# Minibinder design against a VWFA domain-containing protein

Target, a VWFA domain-containing protein from the Terrabacteria group: MDNLEPKGNILPIYFVADESGSMGPDIDHLNQGLMSLLEEIQLQPFAASNVRFSIIGFDEEARLYLTNADLRYIDTMPTLVARTTTYFSTAFELLTLQIPDDIAALKAEGYRVNRPAVFLLTDGYPMPDDPWQQALQALMALPGHPNILAFGIGDADPATIAEMASRQNFAFKAAEGADTGKMLAEFMSSLTQSVISSGSAVANGQPQLLPEIPDDFLSIDVDEV

Starting binder, 91 residues: DAEEDEERLRELEEQLRRLIQNYLDQRRELQEEEEADEAAGGGGDSDAERERRRQRRRMIAIIQYIVFEFFYNDIMNRIEWVRRRLRRRQQ

Modelled complex:
Amino acid sequence: MDNLEPKGNILPIYFVADESGSMGPDIDHLNQGLMSLLEEIQLQPFAASNVRFSIIGFDEEARLYLTNADLRYIDTMPTLVARTTTYFSTAFELLTLQIPDDIAALKAEGYRVNRPAVFLLTDGYPMPDDPWQQALQALMALPGHPNILAFGIGDADPATIAEMASRQNFAFKAAEGADTGKMLAEFMSSLTQSVISSGSAVANGQPQLLPEIPDDFLSIDVDEV
Amino acid sequence: DAEEDEERLRELEEQLRRLIQNYLDQRRELQEEEEADEAAGGGGDSDAERERRRQRRRMIAIIQYIVFEFFYNDIMNRIEWVRRRLRRRQQ
Repeated sequence: MDNLEPKGNILPIYFVADESGSMGPDIDHLNQGLMSLLEEIQLQPFAASNVRFSIIGFDEEARLYLTNADLRYIDTMPTLVARTTTYFSTAFELLTLQIPDDIAALKAEGYRVNRPAVFLLTDGYPMPDDPWQQALQALMALPGHPNILAFGIGDADPATIAEMASRQNFAFKAAEGADTGKMLAEFMSSLTQSVISSGSAVANGQPQLLPEIPDDFLSIDVDEV
Repeated sequence: DAEEDEERLRELEEQLRRLIQNYLDQRRELQEEEEADEAAGGGGDSDAERERRRQRRRMIAIIQYIVFEFFYNDIMNRIEWVRRRLRRRQQ
């Protein structure tokens, strides 16, 4: 025990994508971004070893396409499909069940687990009878609740996106007339490059310095759960 | 042995240094983009195009920070583990 260095930390990442019918024009761009993420991460296996990826699609139901995956060992990404209507509560309910199980499984393997990151992408409004606020509240009450970055494209309601984000500055809405495909590609590239760049850092001994943190990041929950 | 632990500590400290420098370089690049965008402001771009670029930079900065803090915590946990082993050997 004392002679074995810890296995390290894992960042669980959940891609939660709206599969409503209106996503038809945009779903191909998201699928391409997921394939690009897989290809780039596999070129950097050290960086890939510190994250686990899940992919959830939702419409009237939520479904796991990929769960707690180490992308080093995945041959291909699942393909998301435009479907029916938008019930956000289904996605939040699935996350509420899945996140504790995923954290427990990783801890049982000997990892420490950082607070999960959820990346929510949608172009829709909640249906009027969608109990999404109650489902979100239950999700955020978990000890391992995620950071939620919410991305609204197309006709997504900005007020709803802002409420679904775990912090106000985690809500993003594409400008009117924006190229949705370009925005999704930039998002996927940014995540990919951040993971690769940070994980590729390599050593010669130097003094430790804490980076200066921008004011708008001061209350972000990046702690270990 | 102590020599192996000291070598591992040096490796981890260099990894930490590179991680921090990489993050500071990323922050500088975004700041330079913001300054260049402000200097070109009003040069034919619509308000919507400028807002899109601002939102993009904000998204990138948040993602970079979350990923940086994750790796920072991982390396620091490993450094603390090695430091504890070295302290026990000195006793």

The binder meets the target with two helices. Helix 2 covers a hydrophobic surface that includes target L11, F170, F172, F187 and V195, then reaches the target's N-terminal loop. Helix 1 lies beside target S197 to V202 and P211. All structures and outcomes here come from computer modelling, with no experimental check.

Each round edits the baseline, meaning the best design so far. Edits always refer to binder positions.

## Helix 2 and the target's polar edges

Round 1. Swapping in E13Q, D74N and W81E leaves a predicted weaker binder, so the baseline stays. Binder W81 lies across target N3 to P6, whereas E81 keeps only P6 and adds a salt bridge to target R112. Binder N74 trades a hydrogen bond with the backbone of target N9 for one with N50, and binder R78 loses its bonds to the loop. Position 13 makes no lasting contact. A loosened N-terminal loop is a plausible cause, though no single edit can be blamed.

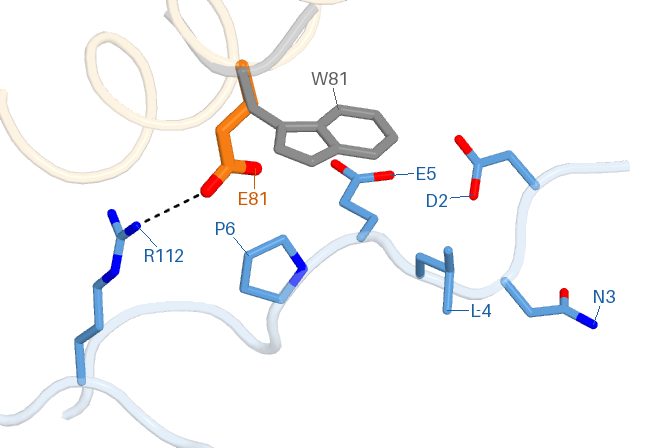
W81E beside target N3 to P6 and R112, with the old side chain gray, the new one orange and target residues blue. Each close-up shows one of several predicted models, with close polar atoms joined by dashes; the text goes by what most predictions agree on, which may be fewer bonds.

Round 2. The predicted outcome for R56Q, relative to the baseline, is a wash. Like the arginine, glutamine rests against target E186, and it adds a hydrogen bond, so a positive charge seems dispensable here. The edit is not kept.

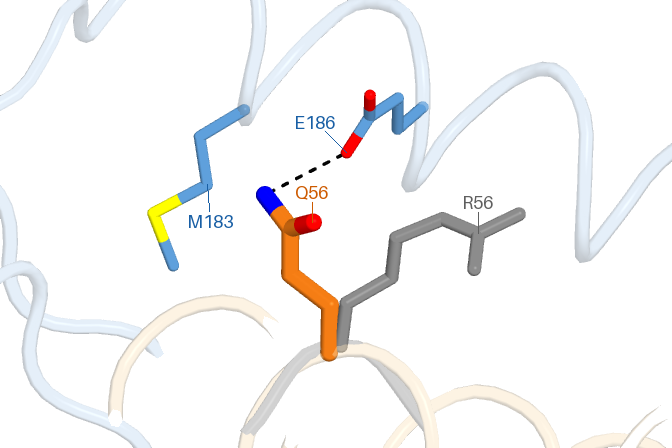
R56Q with target M183 and E186.

## Helix 1 and the neighbouring contacts

Round 3. With N22L, the binder likely ranks above the baseline. Asparagine hydrogen-bonds to target S197; leucine gives up that bond but touches both S197 and A201. Helix 1 also picks up contacts with target L210, P214 and F217. A nonpolar side chain probably suits this patch of small residues better than an amide. N22L joins the baseline.

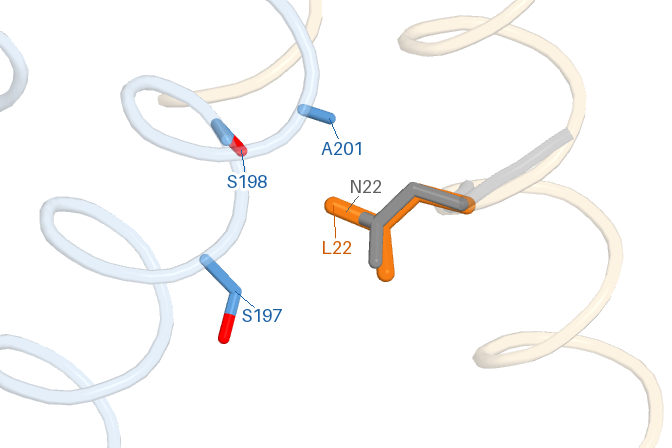
N22L with target S197, S198 and A201.

Round 4. If L19M is applied, binding is expected to go down. Both side chains touch target S198, but other helix 1 residues lose their contacts with target V202, N204 and L210. Branched leucine may seat the helix better than flexible methionine, and it stays.

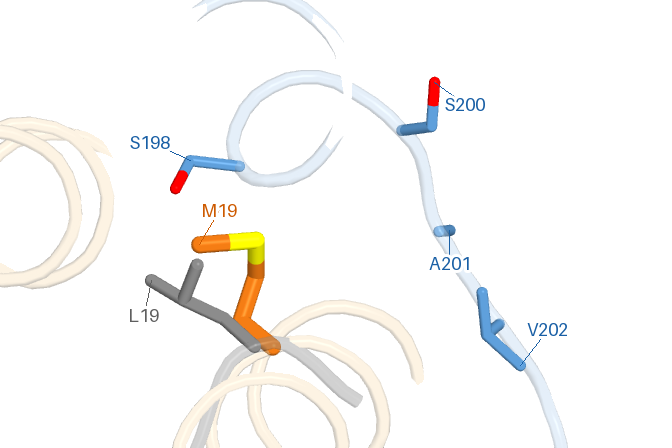
L19M with target S198 and S200 to V202.

Round 5. With L24M, R27M and N77R, the modelled hold on the target is unchanged. Binder M24 keeps target P211 but loses P214, and position 27 shifts from target F217 to P211. On helix 2, R77 reaches target P6 and the K7 backbone, but loses hydrogen bonds to R112 and E224 and puts a positive charge near R112. Gains and losses may cancel, and none of the edits is kept.

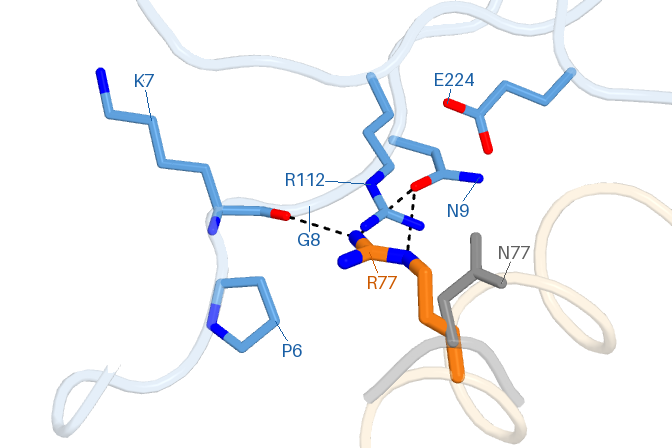
N77R with target P6 to N9, R112 and E224.

Round 6. Swapping in R27K gives an equally good binder in the prediction. Arginine leans on target F217 while lysine finds no lasting partner, suggesting that this contact is worth little. R27 stays.

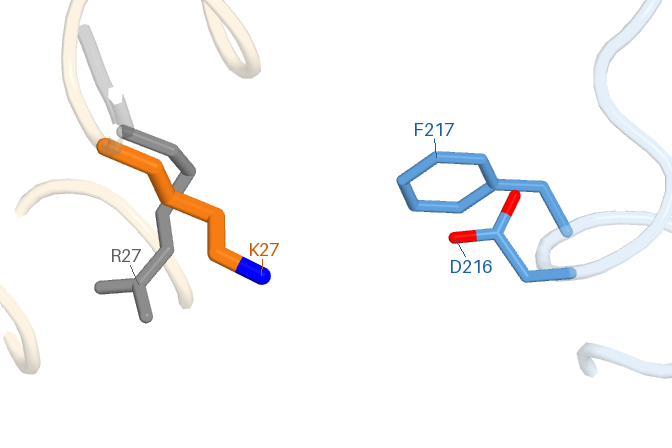
R27K with target D216 and F217.

Round 7. For E14R, the computed result is a draw with the baseline. A hydrogen bond to the backbone of target Q206 gives way to contact with G205. This loop appears to tolerate either charge, and E14 remains.

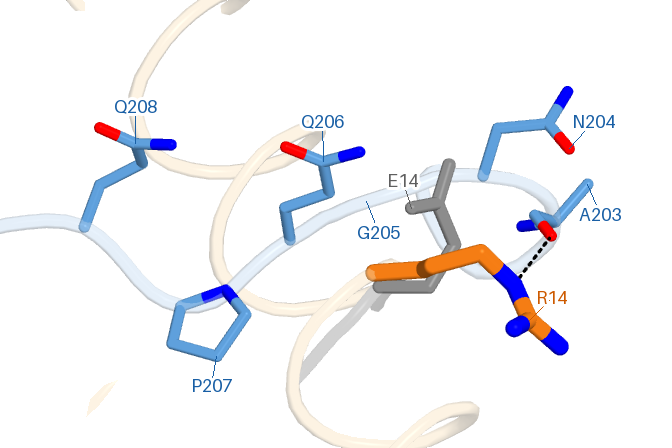
E14R with target A203 to Q208.

Round 8. With L22I, the binder likely ranks alongside the baseline. Isoleucine covers target S197 and A201 just as leucine does, so nonpolar character seems to matter more than where the side chain branches. L22 stays.

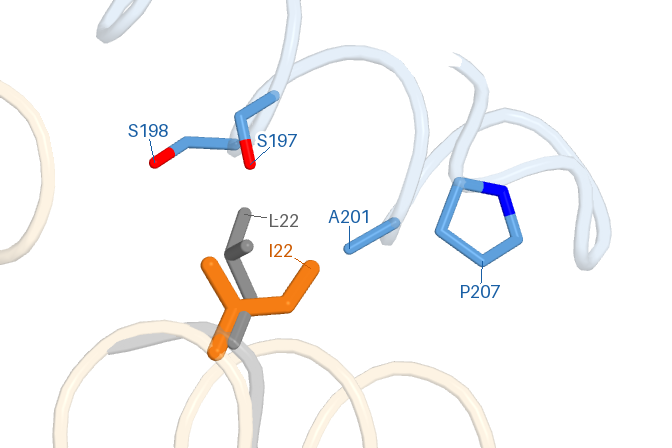
L22I with target S197, S198, A201 and P207.

## The central surface and its rim

Round 9. If I66Y is applied, predicted binding goes up. Isoleucine only grazes target L149 and V222. Tyrosine reaches target L11, A117, L149 and F170, and also meets N147, with which it forms a hydrogen bond. The ring seems to fill an underused pocket while giving its hydroxyl a polar partner. I66Y is carried forward.

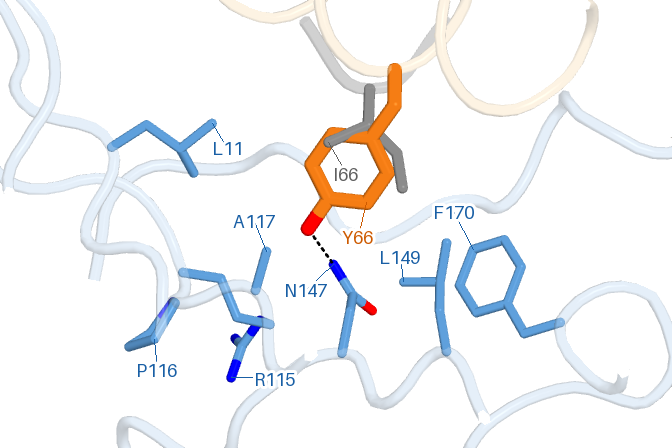
I66Y with target L11, A117, N147, L149 and F170.

Round 10. With I20L, the predicted grip on the target stays the same. Either isomer rests on target P211, offering a similar nonpolar surface to the proline ring. The baseline keeps I20.

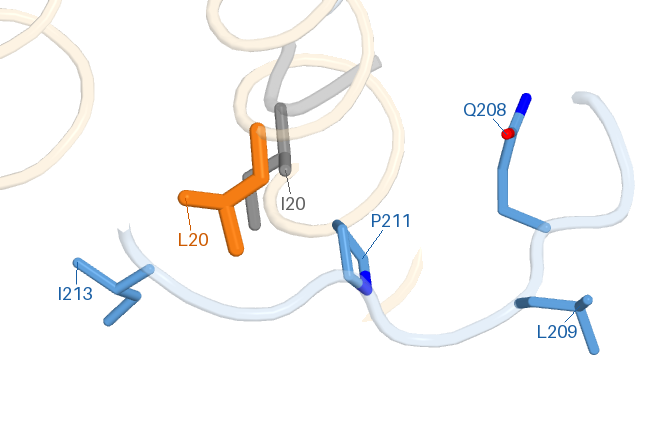
I20L with target Q208, L209, P211 and I213.

Round 11. Swapping in I62V, V67F and R83Q yields a binder predicted to be stronger. Binder V67 touches target S194 and V195, and F67 extends to L11, I13 and L191 as well. The smaller V62 retains target F170 and F172 but loses N169, while position 83 stays clear of the target. Fuller hydrophobic burial by F67 is the likeliest explanation, although it is not tested alone. All three edits enter the baseline.

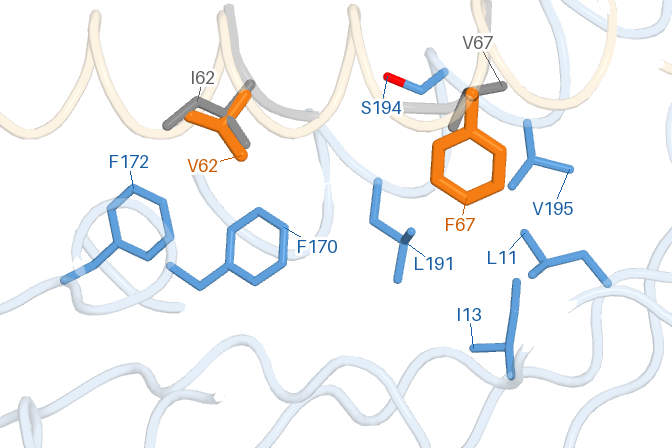
V67F and I62V with target L11, I13, F170, F172, L191, S194 and V195.

Round 12. The modelled outcome for I60V is neither gain nor loss. Both side chains only brush target S190, so one methyl group probably makes little difference. I60 stays.

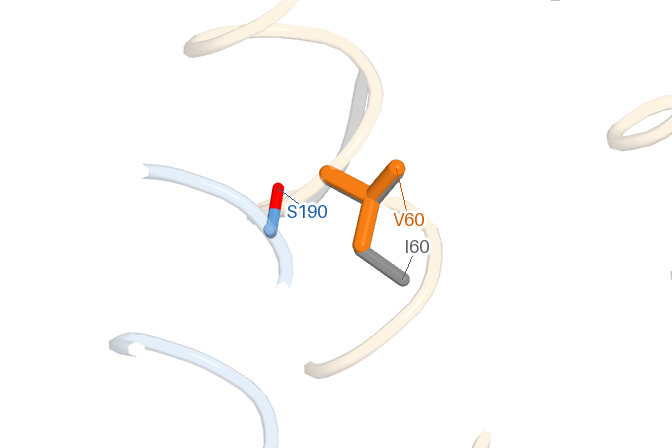
I60V with target S190.

Round 13. With A2I, E13Q and I60V, the binder likely ranks level with the baseline, which is retained. Binder positions 2 and 13 lie away from the target, and V60 again just skims target S190. This makes E13Q an unlikely cause of the loss in round 1.

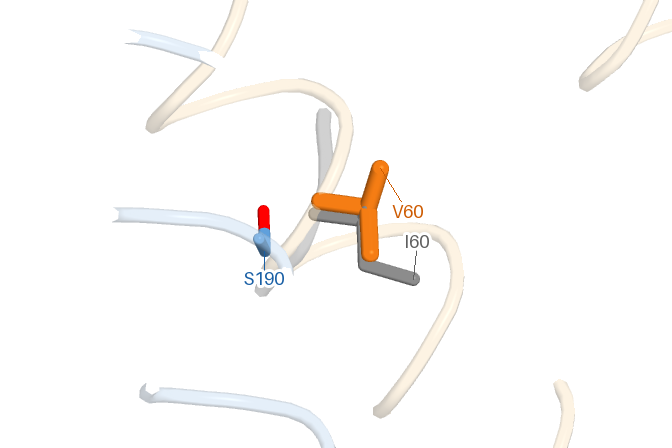
I60V beside target S190.

Round 14. If R17Q is applied, binding is expected to stay flat. Arginine makes only glancing contact with target Q208 and glutamine has no regular partner, so there is apparently little to lose. The edit is dropped.

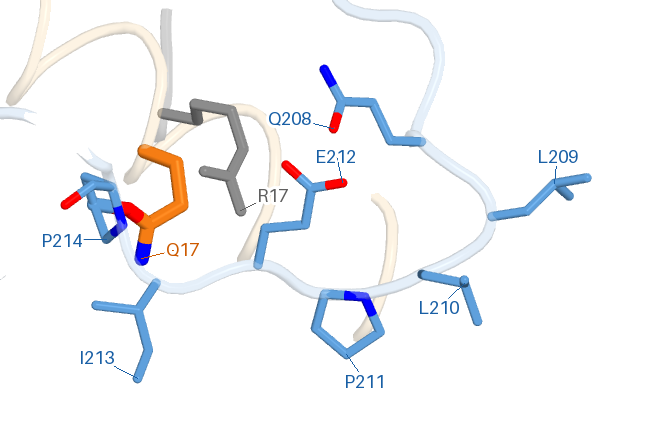
R17Q with target Q208 to P214.

Round 15. With R10K, E51Y and Y66F, the predicted hold on the target loosens sharply, and the edits are discarded. Binder positions 10 and 51 make no lasting contact before or after. F66 still meets target L11, A117 and N147 and gains I220, but loses F170, V222 and the hydrogen bond to N147. The missing hydroxyl is the leading suspect, since an amide left unpaired in a pocket is costly, but the other edits cannot be ruled out.

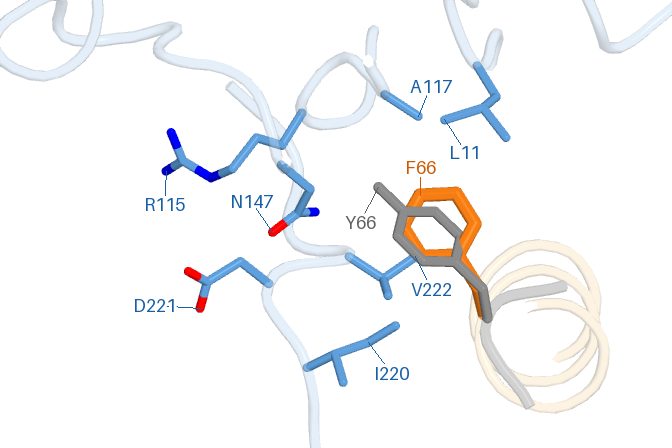
Y66F with target L11, A117, N147, I220 and V222.

Round 16. Swapping in R27L leaves the binder about as good in the model. Leucine settles against target F217, which arginine now only grazes. As with lysine earlier, the position appears to matter little, and R27 stays.

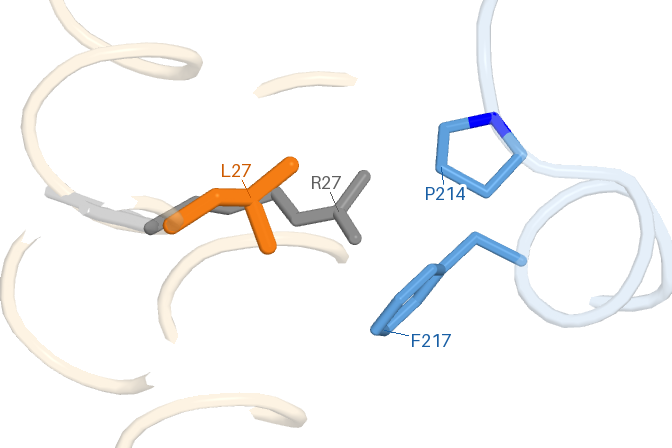
R27L with target P214 and F217.

Round 17. The computed outcome for E13Q, R52F and V62M is a loss against the baseline. Binder F52 touches target A178, K182 and M183 and removes a like-charge pairing with K182, but forfeits the salt bridge to E186. M62 adds contact with target N169, while binder R58 loses its hydrogen bond to that residue's backbone. Position 13 remains uninvolved. Either lost polar bond could be responsible, and the baseline stands.

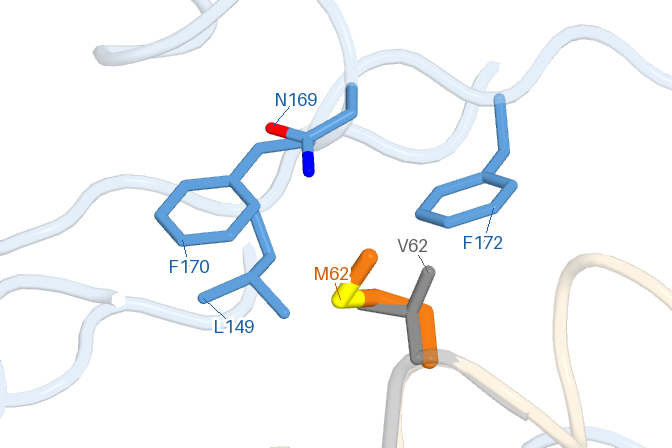
V62M with target L149, N169, F170 and F172.

Round 18. With Q26R, the binder likely ties with the baseline. A faint contact with target S197 becomes an equally faint one with Q193, as might be expected at the rim. The edit is not kept.

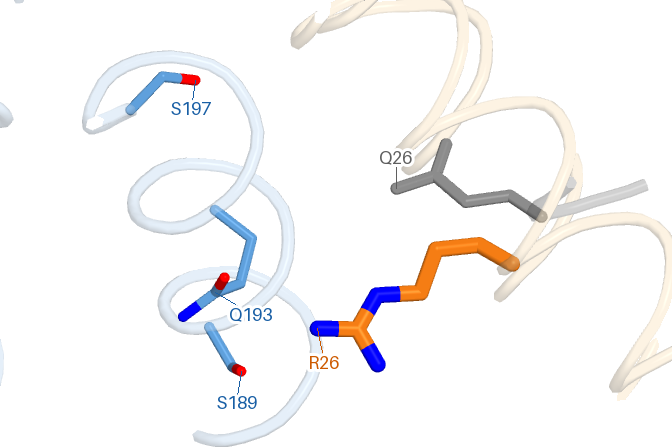
Q26R with target S189, Q193 and S197.

## The whole interface

The best design carries N22L, I62V, I66Y, V67F and R83Q. It is predicted to bind far better than the start, with a confidently modelled interface.

Final binder: DAEEDEERLRELEEQLRRLIQLYLDQRRELQEEEEADEAAGGGGDSDAERERRRQRRRMIAVIQYYFFEFFYNDIMNRIEWVQRRLRRRQQ

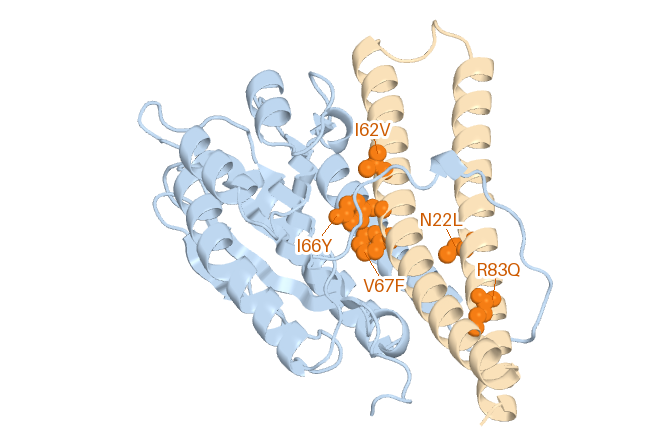
The final complex, with the target pale blue, the binder pale orange and side chains that differ from the start as orange spheres.

The predictions favor a hydrophobic face on helix 2, built around two aromatic residues. Binder position 66 suits tyrosine, with its ring against target L11, A117 and F170 and a hydrogen bond to N147. Position 67 accommodates phenylalanine among target L11, I13, L191 and V195, though that evidence comes from a combined edit. Binder M59, V62, I63, F70 and F71 complete the face.

On helix 1, the predictions favor leucine or isoleucine at 22, over target S197 and A201, and leucine rather than methionine at 19. Rim positions 14, 17, 20, 26, 27, 56 and 60 tolerate the substitutions tried but offer no predicted gain.

Losses in the combined rounds suggest avoiding removal of the hydroxyl at binder position 66, replacement of D74 and W81 along the target's N-terminal loop, and changes that break the bonds from binder R52 and R58 to target E186 and N169. In these models, extra nonpolar contact pays best when it leaves such polar anchors intact.